# Fitting a nanobody to head decoration protein D

How does a binder grip a surface where small hydrophobic side chains and exposed backbone lie among acidic residues? Covering the hydrophobic groups also takes water away from their polar neighbours, which then need new partners. This is the problem posed by a site on our target, bacteriophage lambda head decoration protein D from Hyphomicrobiales. Every structure and binding outcome here is a computational prediction, and none comes from an assay.

Target sequence: MSEAKKVSRRKGDDYAHPVKAAVSIGGGRLVVIDGTGFAQEGHEAAGLTVAGLAHSSVDNSKGADGAKTVSTMRGKELYRFENDVADPVTRAHLNASCYIVDSETVSSSSNTSARSEAGIVRDLDDTGVWVEFN

Starting nanobody: QVQLQESGGGLVQAGGSLRLSCAASGNTFSILSTGWYRQAPGKEREFVAGIKGEKTKYADSVKGRFTISRDNAKNTVYLQMNSLKPEDTAVYYCAAYTYTDLEMYWGQGTQVTVSS

Predicted structure:
Amino acid sequence: MSEAKKVSRRKGDDYAHPVKAAVSIGGGRLVVIDGTGFAQEGHEAAGLTVAGLAHSSVDNSKGADGAKTVSTMRGKELYRFENDVADPVTRAHLNASCYIVDSETVSSSSNTSARSEAGIVRDLDDTGVWVEFN
Amino acid sequence: QVQLQESGGGLVQAGGSLRLSCAASGNTFSILSTGWYRQAPGKEREFVAGIKGEKTKYADSVKGRFTISRDNAKNTVYLQMNSLKPEDTAVYYCAAYTYTDLEMYWGQGTQVTVSS
């Protein structure tokens, strides 16, 4: 029988991430982590994972990998994104995945796997697409 | 409901220009965005250009040659196509995304043929 383990815990809504070399991240923008583990703004590419939305702007445009950090919010809330003009999310996509187009826009299409998953579409209205991060 | 009617297609020589029109009728206040798509024989429909508010988006294959614009007074969206190539030959469709239905509405299409 295993001995009891002390549990360490912390609030799970906010994280800090090292920022990729030569980029900037605007406050409120979608932040993604690439295969090297560094943060940048959401964009069309495979292999990205969502870090959340940036609390504030971070300018690493002249810095190396990890010279700055970005704090992100990633809670149980729904986060609103612009709808892609080319492949809009429709009511047929409720409770299905949507995909990252850029730092403020999601699409119903993976563009033949050229886009990474942003999250799950939970609602739509005239203001945009309401997305749940995991 | 929204109805869309394309016009302005036709036959043009390579290097020429055409302007397509997409006239909207019905519940036009519900339109959030309008786009142009095209489909060549044996190929899937592809995005060409779109407009949402003041923002525009273009497929890479037409950027710099095609311009989308909107005349709100006429409920019409235009596609100005310059420097046309035989590869631009397709049926061109307009489509509108509406907030009342959160769906796409499609026009019937207009043929554009670019001869070499």

Numbering runs sequentially along each chain, without an antibody numbering scheme.

At the start, the nanobody's framework residue Y37 hydrogen-bonds to the backbone of target V85 and A86, and its F47 rests against A86. Of its three variable loops (CDRs), CDR2 meets target E82, D84 and V85, while CDR3 spans target N83, P88 to R91, and L124 to D126. Each mutant is built on and compared with the current lead, the best design so far.

## 1. G50L

Substituting leucine for G50 in CDR2 is predicted to diminish binding sharply. The glycine only grazes target V85, and with leucine the complex cannot be modelled reliably. Glycine has no side chain, so a plausible inference is that there is too little room here for a bulky one. The starting design remains the current lead.

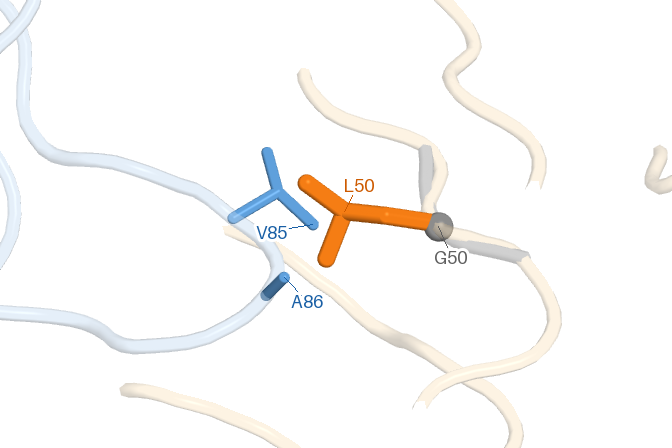
G50L laid onto the earlier design's pose near target V85 and A86, with the old residue gray, the new side chain orange and the target's residues blue. Each close-up shows one of several predicted models, with close polar atoms joined by dashes; the discussion ignores those that don't recur across predictions.

## 2. G50V and L102S

Together, G50V and the CDR3 substitution L102S are predicted to diminish binding, and both are dropped. Valine packs against target V85. Serine keeps the leucine's contacts with target R91 and L124 and makes a backbone-to-backbone hydrogen bond with R91, but loses D125. Crowding at position 50 or reduced packing at 102 could be responsible; this pair cannot separate them.

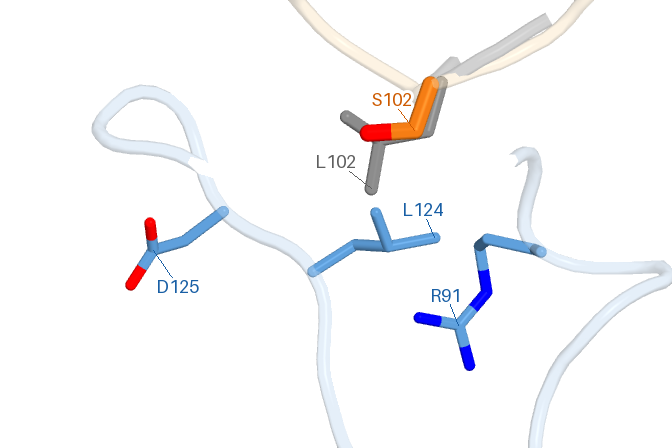
L102S with target R91, L124 and D125.

## 3. T28V and L102Y

The mutant carrying T28V and L102Y leaves predicted binding about the same. Position 28, in CDR1, has no lasting target contact with either side chain. Tyrosine preserves the packing against target R91, L124 and D125 and adds hydrogen bonds to the backbones of R91 and D126. Added contacts need not bring a net gain, and neither substitution is kept.

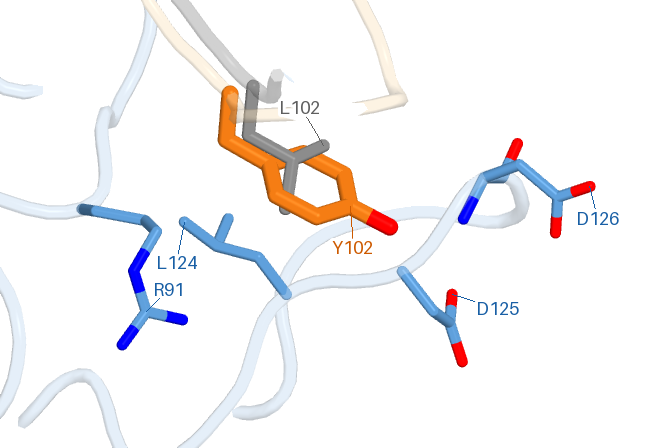
L102Y beside target R91, L124, D125 and D126.

## 4. Y97R

Y97R, in CDR3, is predicted to diminish binding greatly and is discarded. The tyrosine does two jobs: it lies against target P88 and T90, and it hydrogen-bonds to N83 and the backbone of V89. The mutant has no dependable bound structure. Arginine can donate hydrogen bonds, but its flexible, charged chain probably cannot reproduce the ring's fit.

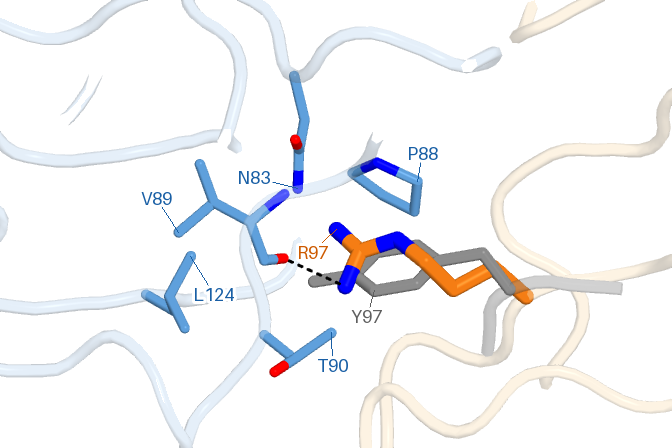
Y97R among target N83, P88, V89, T90 and L124.

## 5. Y97K and Y99I

Predicted binding diminishes steeply with Y97K and Y99I, so the current lead stands. The pair replaces both the tyrosine lying on target P88 and T90 and the one touching target D126. No reliable placement emerges to show new contacts. The arginine result casts suspicion on position 97, although the isoleucine's share is unknown.

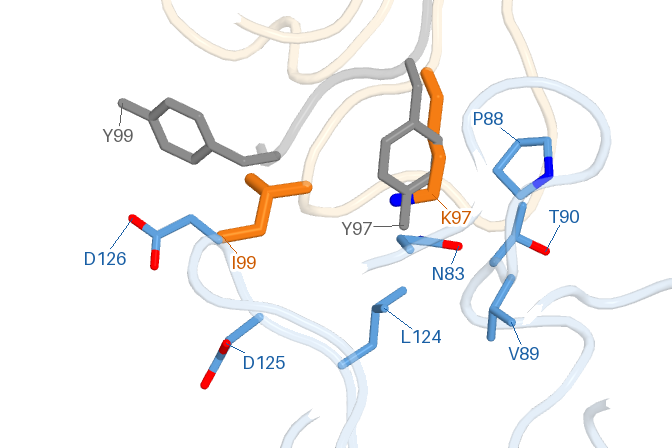
Y97K and Y99I with target N83, P88 to T90, and L124 to D126.

## 6. Y97Q

Glutamine in place of binder Y97 is predicted to diminish binding severely, and is not kept. Again the bound arrangement is uncertain. Because glutamine is neutral and can hydrogen-bond, added positive charge cannot be the whole explanation at this position. All three replacements lack the aromatic ring, which likely covers target P88 while holding a hydroxyl near its partners.

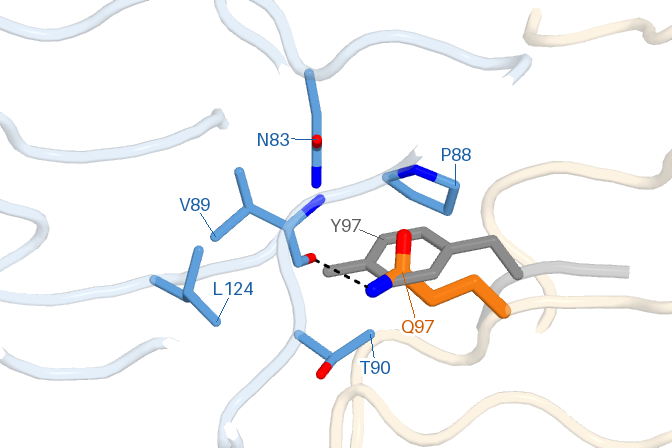
Y97Q among target N83, P88, V89, T90 and L124.

## 7. L32R

The CDR1 substitution L32R is predicted to diminish binding. Leucine only brushes target D126. An arginine might be expected to pair with that acid, yet the mutant gives no trustworthy complex, and the contacts do not explain the loss. Leucine stays.

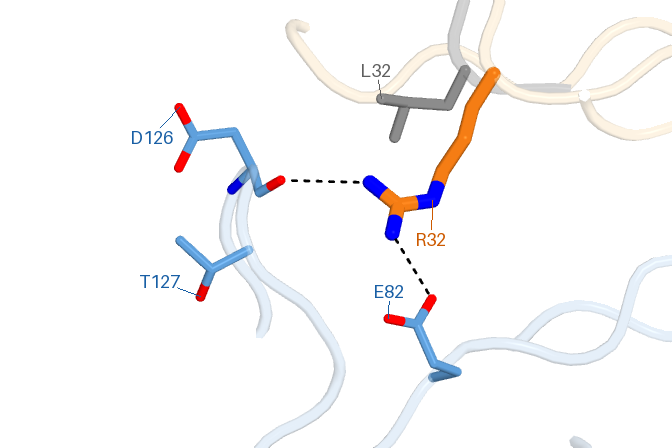
L32R near target E82, D126 and T127.

## 8. S33D

With S33D, also in CDR1, predicted binding is greatly diminished. Serine lightly touches target V85, while the aspartate mutant cannot be placed with confidence. A larger, charged group may be costly to bury beside a valine, particularly on an already acidic surface. The current lead keeps its serine.

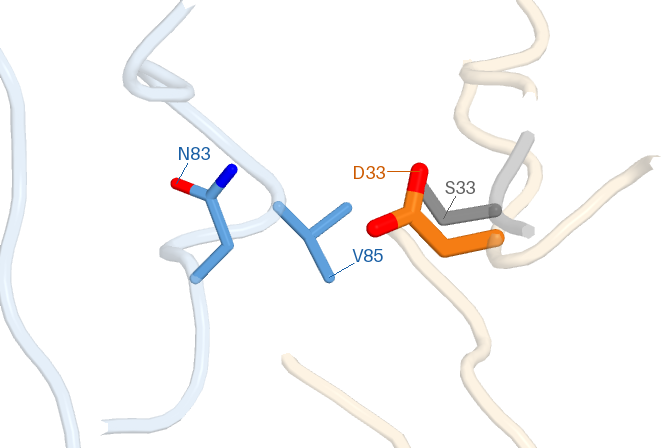
S33D beside target N83 and V85.

## 9. T34V and G53K

Combining T34V in CDR1 with G53K in CDR2 makes little difference to predicted binding. Neither original residue steadily contacts the target. The valine just reaches target V85, and the lysine finds no lasting partner. Binder K52 gains a hydrogen bond to the backbone of target N83 without evident benefit, and the pair is left behind.

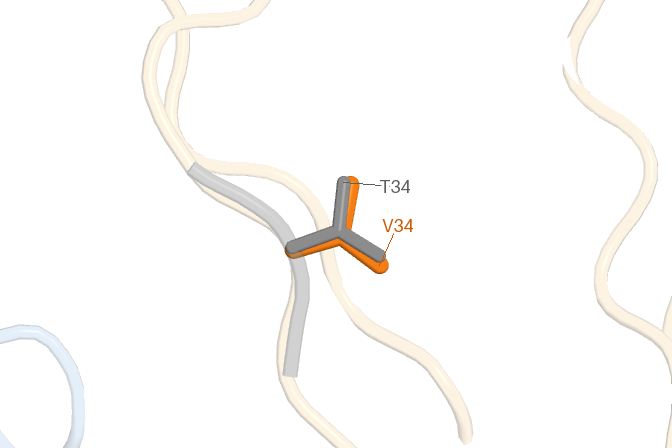
T34V, with no target residue close enough to be drawn.

## 10. K57Y

K57Y, in CDR2, is predicted to boost binding, and this mutant becomes the current lead. The lysine forms a salt bridge with target D84 but also sits near the positive charge of target R115. Tyrosine gives up the bridge and packs against target V85. Relief from repulsion and added hydrophobic contact probably outweigh the lost ion pair, a reason to judge any salt bridge together with its surroundings.

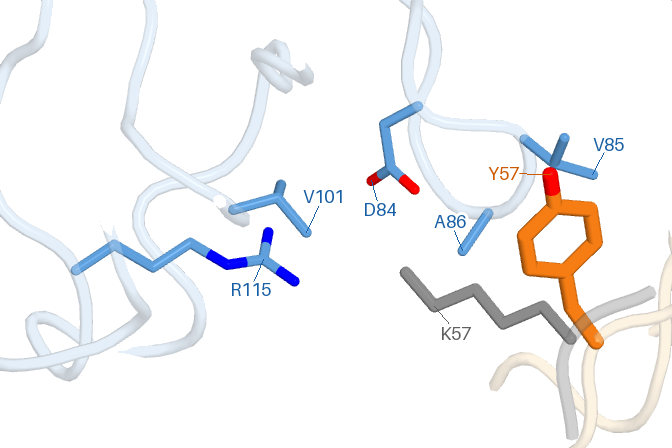
K57Y with target D84, V85, A86, V101 and R115.

## 11. L102Y

On its own, L102Y leaves predicted binding essentially unchanged. In the current lead, leucine already makes the backbone hydrogen bond with target R91 and packs against R91 and L124. Tyrosine retains these, touches D125 and bonds to the backbone of D126. The new bond may merely repay the cost of displacing water. The substitution is not adopted.

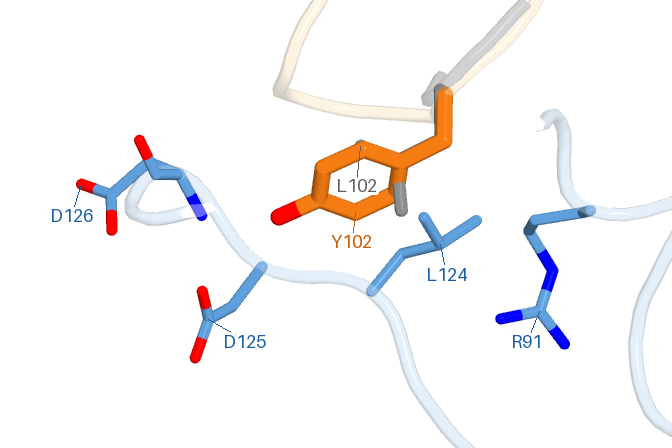
L102Y against target R91, L124, D125 and D126.

## 12. Y99S

Predicted binding gets a boost from Y99S in CDR3. The tyrosine packs against target D126, whereas serine scarcely reaches it, and binder L32 now settles against that residue. Removing the ring may let CDR1 approach more closely, or leave the aspartate's charge better exposed to water. Y99S joins K57Y in the current lead.

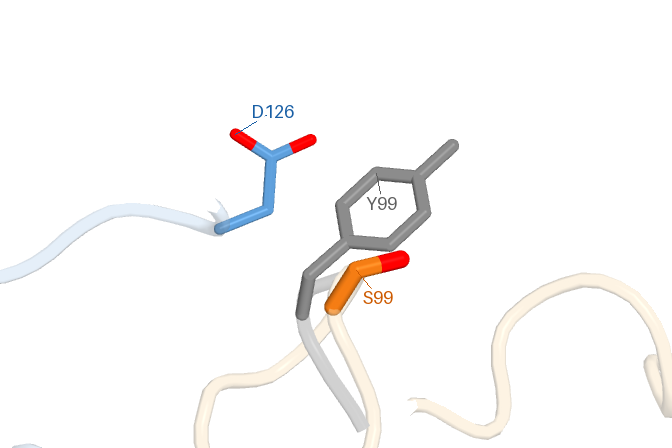
Y99S next to target D126.

## 13. S33Y and K52V

The pairing of S33Y with the CDR2 substitution K52V is predicted to diminish binding drastically and is rejected. In the current lead, both original residues pack against target V85. The lysine also forms a salt bridge with target E82 and a hydrogen bond to the backbone of N83. No credible complex emerges for the mutant. Valine cannot pair with E82, and tyrosine may overfill position 33, but either could dominate.

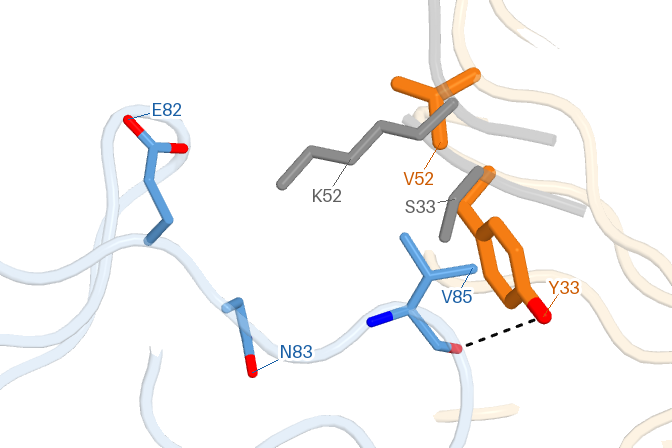
S33Y and K52V with target E82, N83 and V85.

## 14. L102D

Aspartate at binder position 102 is predicted to diminish binding by a wide margin. The backbone bond to target R91 survives, as does packing against R91 and L124, but contact with D125 disappears and binder L32 loses its packing on target D126. Repulsion from those two target aspartates is a likely cause, along with the loss of hydrophobic surface. The current lead is unchanged.

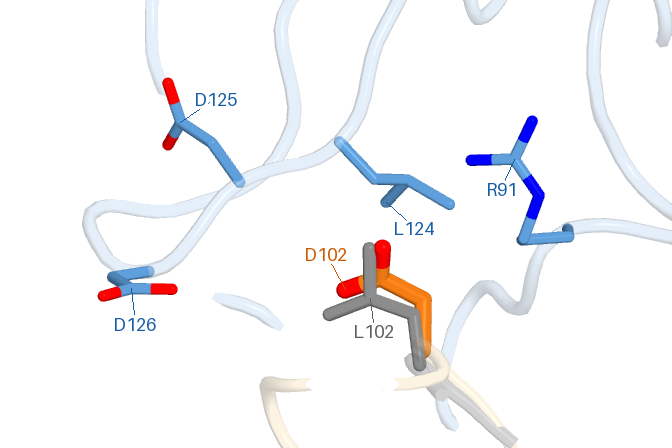
L102D near target R91, L124, D125 and D126.

## 15. S33K

S33K is predicted to diminish binding strongly and is set aside. Where serine touches only target V85, lysine packs against V85 and P88 and bonds to the backbones of N83 and D84. Binder F47 also gains contact with V85, while binder K52 loses its bond to the N83 backbone.

These richer contacts do not readily explain the outcome. Burying a charge may be expensive, and since aspartate, tyrosine and lysine are all larger than serine, limited space would fit every mutant at this position.

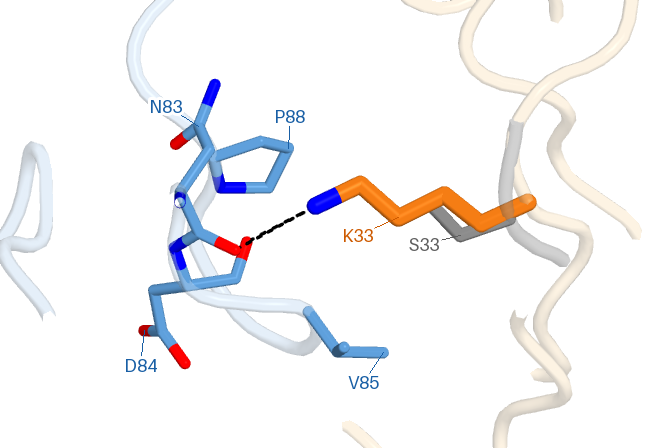
S33K among target N83, D84, V85 and P88.

## 16. I51V

Predicted binding holds about level with I51V in CDR2. Isoleucine and valine both make only glancing contact with target V85, although binder F47 now packs against it. The methylene removed seems to matter little to the interface, and the current lead retains isoleucine.

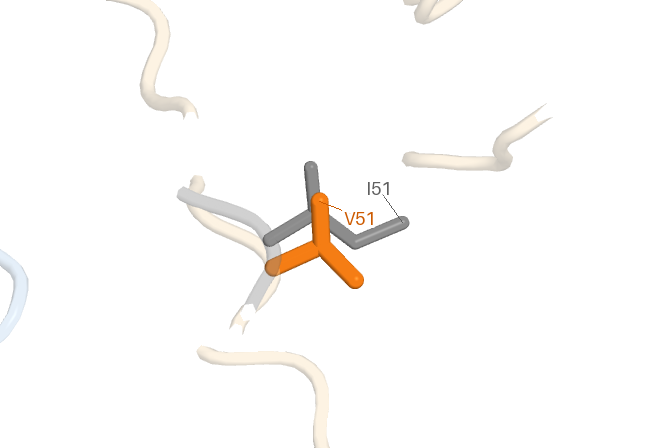
I51V, with no target residue near enough to be shown.

## 17. T98V and L102Y

The CDR3 substitutions T98V and L102Y together are predicted to boost binding, and both enter the current lead. Position 98 has no steady contact before or after. Tyrosine keeps the leucine's backbone bond with target R91 and its packing against R91, L124 and D125, and adds hydrogen bonds to both the backbone and side chain of D126. Binder S33 loses its packing against target V85.

L102Y alone is neutral in mutant 11, where it lacks the bond to the D126 side chain. Valine may shape the loop to aim the tyrosine better, or the intervening Y99S may make room for it. Neither new substitution can take sole credit.

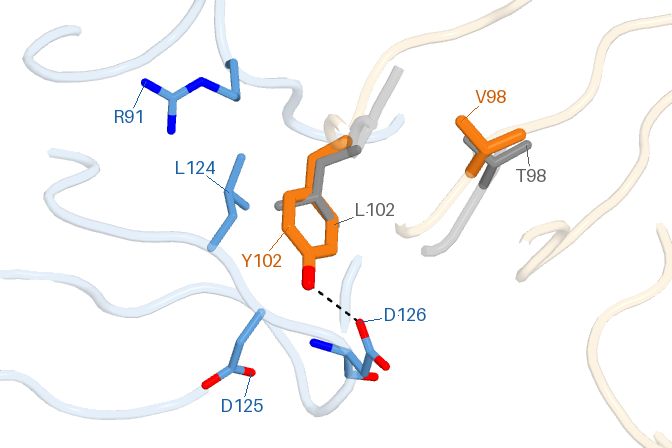
T98V and L102Y with target R91, L124, D125 and D126.

## 18. I51L

I51L has no appreciable effect on predicted binding and is not carried forward. Leucine, like isoleucine, only skims target V85. Together with the valine result, this suggests that similar aliphatic side chains are interchangeable here.

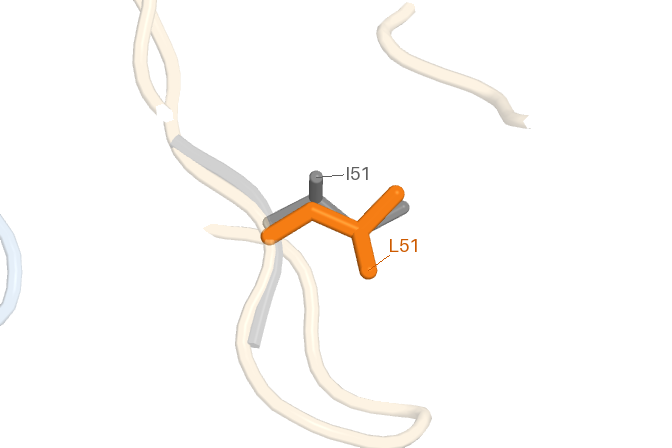
I51L, with no target residue close enough to appear.

## The resulting design

The best design overall is mutant 17, which carries K57Y, T98V, Y99S and L102Y. Together they are predicted to boost binding greatly over the start, and the interface is modelled with confidence.

Final nanobody: QVQLQESGGGLVQAGGSLRLSCAASGNTFSILSTGWYRQAPGKEREFVAGIKGEKTYYADSVKGRFTISRDNAKNTVYLQMNSLKPEDTAVYYCAAYVSTDYEMYWGQGTQVTVSS

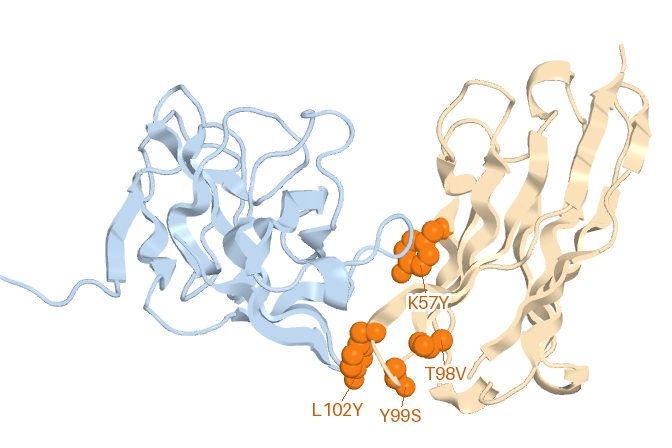
The whole final complex, with the target pale blue, the binder pale orange and the side chains that differ from the start as orange spheres.

## What this target wants from a binder

The predictions favor tyrosines that cover hydrophobic surface, often while satisfying nearby polar groups. Binder Y97 is the clearest case, lying on target P88 and T90 and bonding to N83 and the V89 backbone. At binder position 57, tyrosine against target V85 is preferred to lysine near R115. Position 102 suits leucine or tyrosine against target R91 and L124, with tyrosine favored in the company of binder V98 and a small serine at 99.

The rest of the modelled interface includes binder Y37 and F47 at target A86, binder K52 paired with target E82, binder L32 on target D126, binder E103 bonded to the target A92 backbone, and binder M104 on target P88. Of these, only L32 is substituted alone, so the case for the others rests mainly on their contacts.

The predictions favor keeping binder G50 and S33 small, and tolerate conservative changes at 51. They disfavor arginine at 32, aspartate at 102 beside the target's acids, charged or bulky groups at 33, and flexible polar replacements for the ring at 97.